The target is the anti-sigma factor antagonist from a Streptomyces species.

Target sequence: MGCIEDLERGEQGVTDDVQRRVVHVGGEMDVDRAPMLRHALHTAITEPGGPAEIVVDLSDLSFCDSSGLSVLVNARPTAAEHGRRISLRNPQPQFRRLLEMSGADALFPITDS

Starting minibinder sequence: MRKEFKEFFGDFREPIEKHIKKGRFEKAQNIINSLIFLASKVPLGDEEKKEAYDLFIDLFERILKENQ

Backbone model:
């Protein structure tokens, strides 16, 4: 008769993807693709019961213009309204320069992993 | 930051030139329009403005020549 140890597992590897919604963006982001990004962000922001953190993974985004940047910036007030926040992960050099030149680098937490 | 103006313009120039070469002129024009907009928001010095305008003119002329 096995006694089952459910008592102290002490394991805390539970929070990564379950605690965050990841929106992946790759390739070139311009006026043609910006509406798809806008839709993906809106869906993540408004999802009932969804996680508070929305991470935009930029590791495969090789180019972004002002249309893509505007989608990200304009999503912030809607995210805040739903108690959520948008952070950016792994921006490539081009996107980091775009943020700096536009002054938007102060609007988002940025992580590199 | 200002030390990176050339890199910033180069970042846009590369996809613009790629699309011109592939005959994607509307796509190239959209990216040029984005660069013009972004440049208008940056406090560029007079020399940097001149360089930007020269670049815009060159790219527009290449599109017109290739898109006839």
């Amino acid at each position: 008769m096995g006694c089952i140890e459910d008592l102290e597992r002490g394991e805390q590897g539970v929070t990564d993807d379950v605690q965050r919604r990841v929106v992946h963006v790759g390739g070139e982001m311009d006026v043609d693709r910006a509406p798809m990004l806008r839709h993906a962000l809106h869906t993540a922001i408004t999802e009932p019961g969804g996680p508070a953190e929305i991470v935009v993974d930029l590791s495969d985004l090789s180019f972004c213009d002002s249309s893509g940047l505007s989608v990200l910036v304009n999503a912030r007030p809607t995210a805040a309204e739903h108690g959520r926040r948008i952070s950016l992960r792994n921006p490539q050099p081009q996107f980091r320069r775009l943020l700096e030149m536009s002054g938007a680098d102060a609007l988002f937490p940025i992580t590199d992993s | 930051m200002r030390k990176e103006f050339k890199e910033f313009f180069g970042d846009f120039r590369e996809p613009i030139e790629k699309h011109i070469k592939k005959g994607r002129f509307e796509k190239a024009q959209n990216i040029i329009n984005s660069l013009i907009f972004l440049a208008s928001k940056v406090p560029l010095g007079d020399e940097e403005k001149k360089e930007a305008y020269d670049l815009f003119i060159d790219l527009f002329e290449r599109i017109l020549k290739e898109n006839q």

Nothing here is measured in the lab: both the structures and the effect of each substitution are computational predictions.

The first mutant, F12Y, is predicted to weaken binding sharply. F12, in the binder's first helix, rests against the target loop residues F63 and D65, and with tyrosine there the binder can no longer be placed reliably. Only a hydroxyl has been added, so the site may lack room for it or a partner to satisfy it.

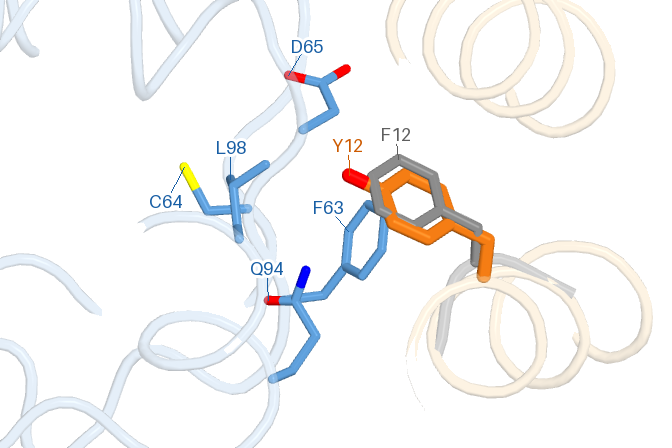
F12Y with the old side chain in gray, the new one in orange, and target residues F63, C64, D65, Q94 and L98 in blue. Each close-up shows one of several predicted models, with close polar atoms joined by dashes; the description keeps to bonds found in a majority of the models.

P15D, a turn further along, is also predicted to diminish binding greatly. The proline touches the target's F63, while the mutant has no dependable binding mode. A carboxylate is probably a poor neighbor for that ring, and may also be repelled by the target's nearby E28.

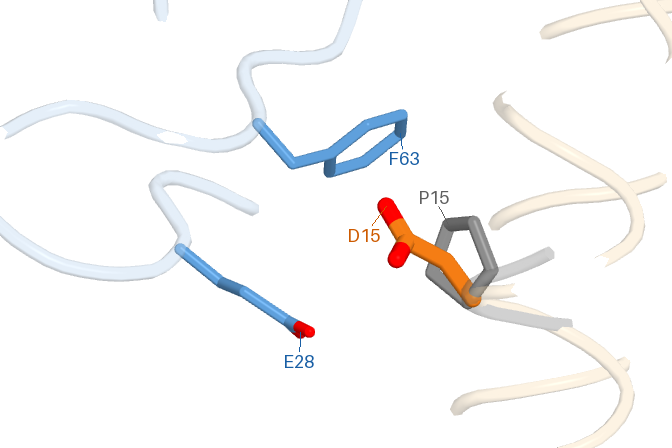
P15D laid onto the parent's pose, beside target residues E28 and F63.

With F8Q, predicted binding is much weaker. F8 reaches from the first helix to L98 and M101, a hydrophobic patch on a target helix. The mutant's position is uncertain, but a polar amide would presumably cover that patch poorly compared with a phenyl ring.

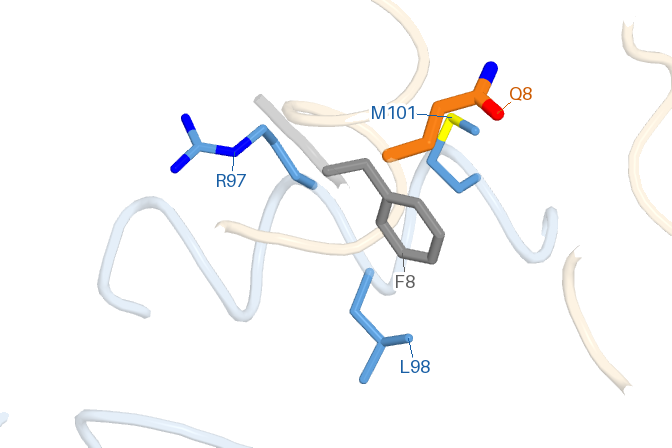
F8Q superimposed on the parent's pose, with target residues R97, L98 and M101.

E4Y is predicted to weaken binding severely. E4, near the start of the first helix, has no consistent partner on the target, yet tyrosine here leaves the whole complex in doubt. The contacts do not explain this loss.

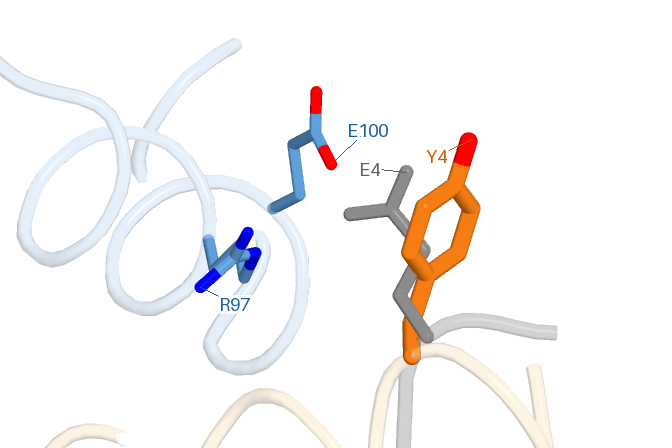
E4Y near target residues R97 and E100.

A steep drop in predicted binding follows F12L. Leucine keeps the position hydrophobic, but no convincing arrangement replaces the phenylalanine's fit against target F63 and D65. Taken with the tyrosine result, this suggests that the size and flat shape of the ring matter as well as its nonpolar character.

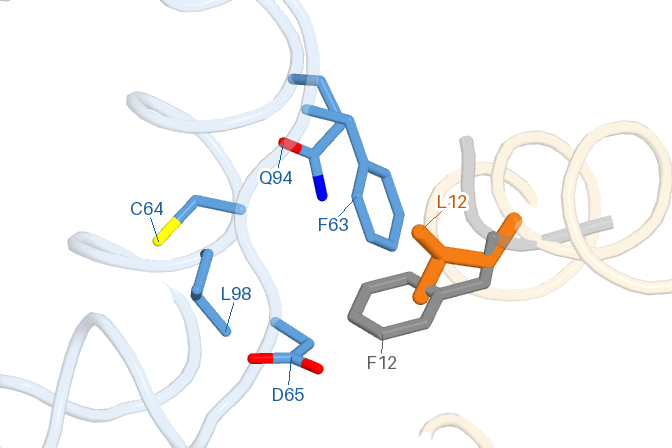
F12L among target residues F63, C64, D65, Q94 and L98.

E7L is predicted to diminish binding substantially. In the parent sequence, this first-helix glutamate lies along the target's R97 and forms a salt bridge with it. Leucine cannot pair with the arginine's charge, which may be why the mutant fails to settle into a well-defined complex.

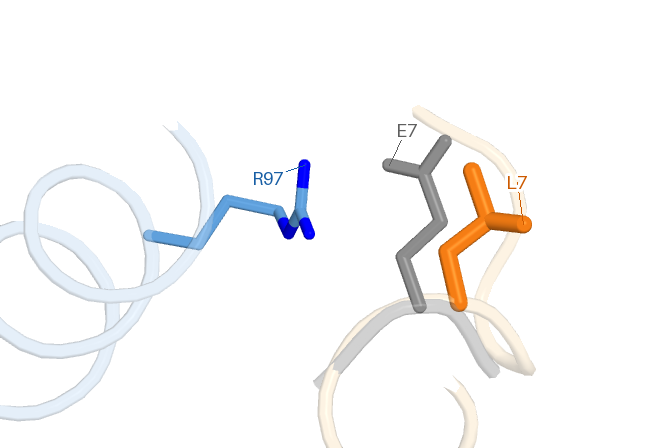
E7L beside target residue R97.

V42I is predicted to strengthen binding, and this mutant becomes the parent sequence. The residue sits in a loop after the binder's second helix and meets target M101 both before and after the substitution. Isoleucine keeps valine's branching and adds a carbon, plausibly filling the space against the methionine more completely.

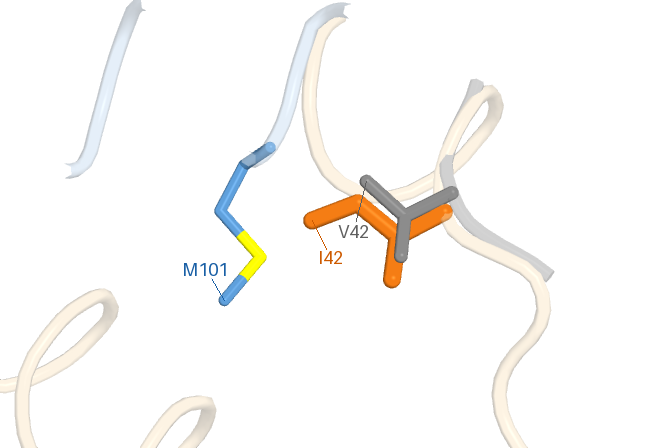
V42I next to target residue M101.

On that background, D11Q is predicted to weaken binding greatly. D11, in the first helix, contacts target Q94 and joins the binder's E7 in pairing with target R97. With glutamine the docking becomes unreliable, probably because a neutral amide, though able to hydrogen bond, cannot replace the salt bridge.

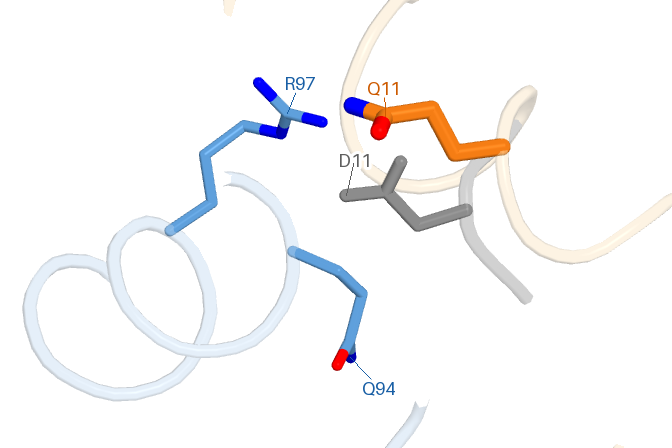
D11Q overlaid on the parent's pose, with target residues Q94 and R97.

For F8Y, the prediction is a large loss of binding. The ring that lies on target L98 and M101 is retained, yet the mutant has no clear placement. Both glutamine and tyrosine bring a polar group to this patch, so I infer that it prefers a wholly nonpolar partner.

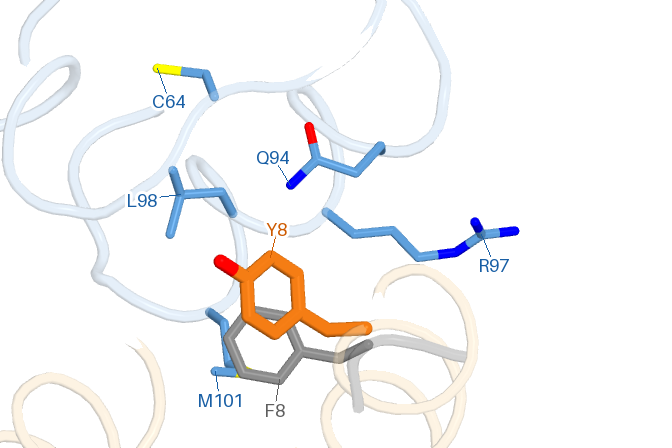
F8Y with target residues C64, Q94, R97, L98 and M101.

A39S is predicted to boost binding and joins V42I in the parent sequence. Neither alanine nor serine at this second-helix position makes a lasting contact with the target. The hydroxyl might act within the binder itself, but the interface offers no explanation for the gain.

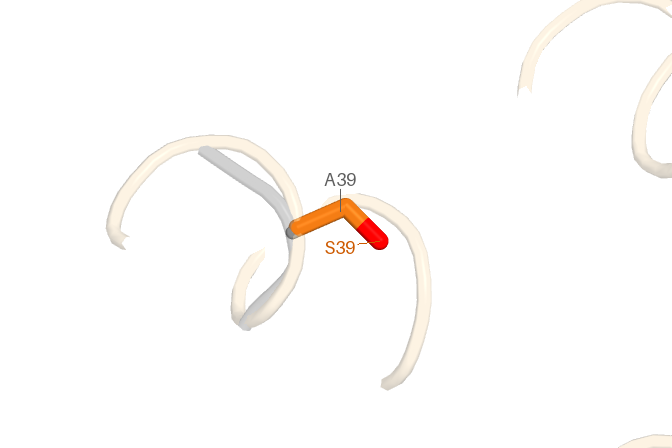
A39S, with no target residue close enough to be drawn.

With F5T, predicted binding falls sharply. F5 is in the first helix and, together with the binder's F8 and I42, gathers around target M101. Threonine is smaller and more polar, so it likely leaves a gap in that hydrophobic cluster, although the mutant's geometry is too uncertain to confirm this.

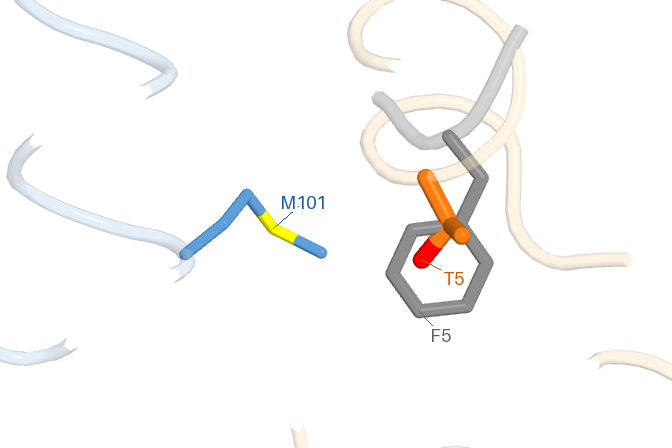
F5T beside target residue M101.

P15T is predicted to strengthen binding and is carried forward with A39S/V42I. Threonine keeps the contact that proline makes with target F63. Unlike aspartate, it is uncharged and offers the ring a methyl group. It also restores a backbone NH to the helix, but so does aspartate, so that alone cannot account for the gain. A compact, neutral side chain with some nonpolar surface seems to suit the site.

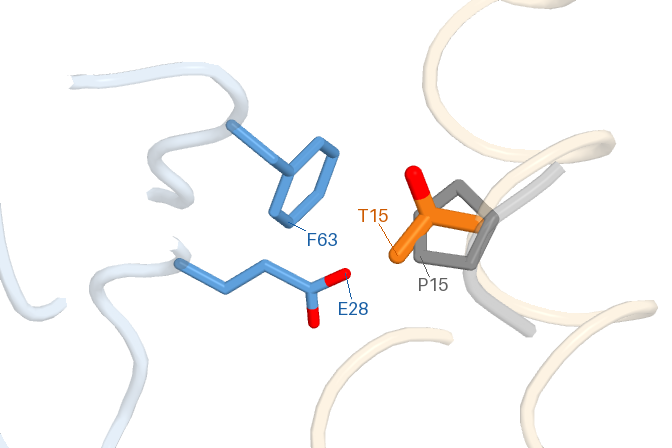
P15T with target residues E28 and F63.

D11G is predicted to diminish binding drastically. Glycine only grazes target F63 and Q94, and the aspartate's salt bridge to target R97 is gone. Glycine may also loosen the helix, but the loss shared with D11Q is the negative charge, making that the likelier common cause.

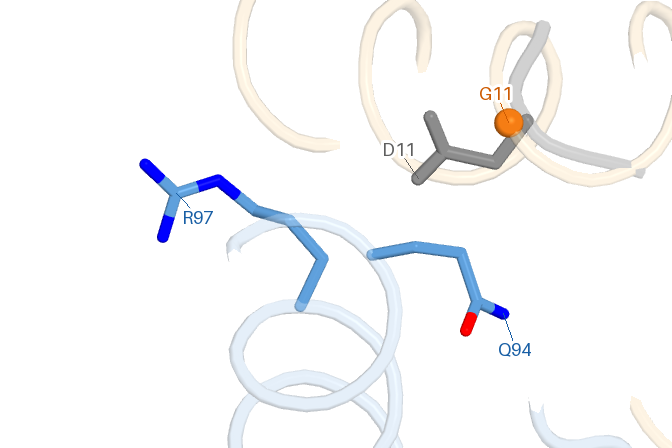
D11G near target residues Q94 and R97.

K27H is predicted to weaken binding. K27, in the second helix, forms salt bridges with D30 and D32 on an acidic target loop. Histidine still hydrogen bonds to both and leans against D32, but it is mostly uncharged at neutral pH. Those contacts apparently do not make up for lysine's full positive charge.

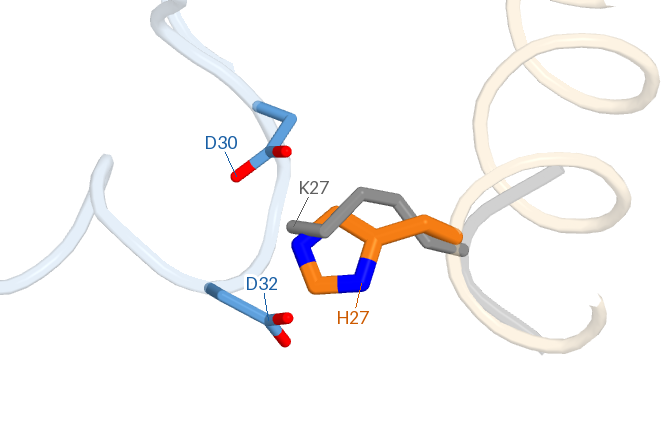
K27H with target residues D30 and D32.

N30D leaves predicted binding essentially unchanged and is not adopted. Like asparagine, aspartate at this second-helix position sits against target V31. Its charge comes close to the target's D32 with little apparent cost, perhaps because the nearly identical shape preserves the fit while solvent screens the repulsion.

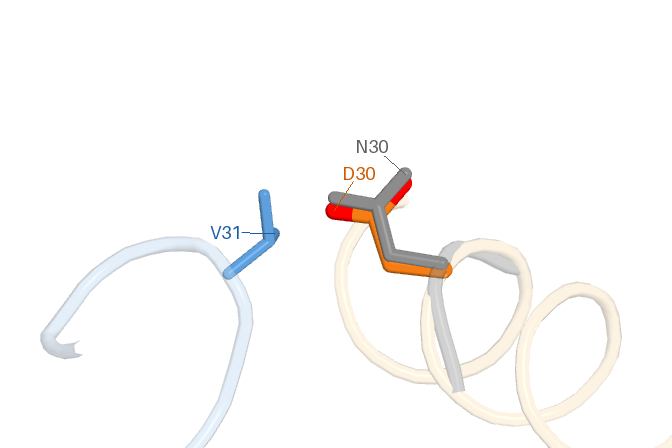
N30D beside target residue V31.

The charge reversal K27E is predicted to diminish binding. The salt bridges to target D30 and D32 disappear, and the new carboxylate lies near that of D32. Along with the histidine mutant, this points to a preference for a cation opposite the acidic loop.

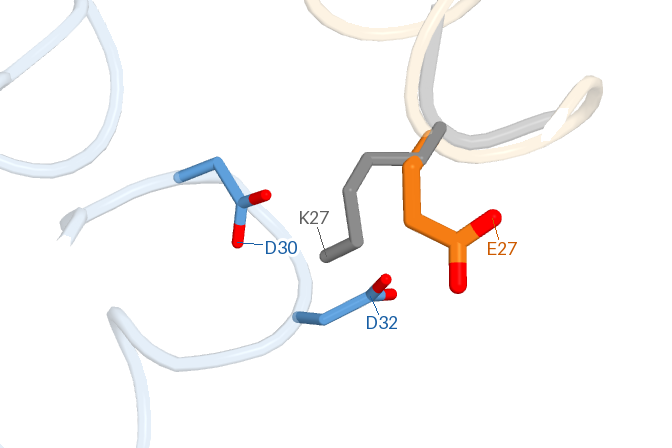
K27E near target residues D30 and D32.

With N30W, binding is predicted to weaken, so the parent sequence keeps its asparagine. Tryptophan still touches target V31 but finds no new partner for its large ring. The contacts do not show why it does worse, though the tolerance of aspartate suggests that bulk is the problem.

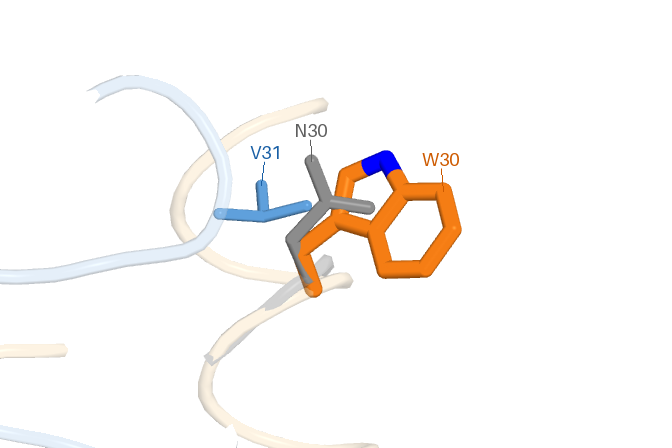
N30W next to target residue V31.

The best design is P15T/A39S/V42I, which has a confidently modelled interface and is predicted to bind far more strongly than the starting minibinder.

Final sequence: MRKEFKEFFGDFRETIEKHIKKGRFEKAQNIINSLIFLSSKIPLGDEEKKEAYDLFIDLFERILKENQ

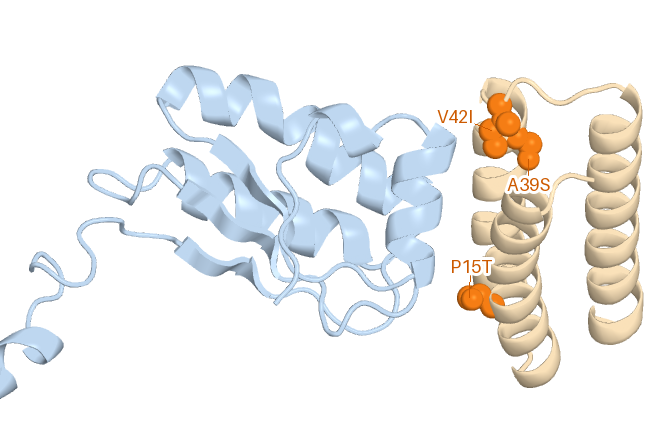
The final complex, with the target in pale blue, the binder in pale orange and the side chains of P15T/A39S/V42I as orange spheres.

The predictions favor a binder that covers two hydrophobic areas of this target and matches the charges beside them. At target L98 and M101, that means phenylalanine at binder positions 5 and 8, with isoleucine preferred to valine at 42. At target F63, it means phenylalanine at binder position 12 and a compact, neutral residue at 15, where threonine is the best of those tried. Target R97 calls for the binder's acidic E7 and D11, and target D30 and D32 for a positive side chain at binder position 27.

Other binder contacts persist but are untested: K18 and H19 with target E28, I31 with target F63, and S34, F37 and L38 around target S66. The predictions also favor serine over alanine at binder position 39 and glutamate over tyrosine at 4, for reasons the contacts do not reveal. They argue against shrinking the binder's F5, F8 or F12 or adding polar groups to them, removing the charges at 7, 11 or 27, placing aspartate at 15, and putting a residue as bulky as tryptophan at 30.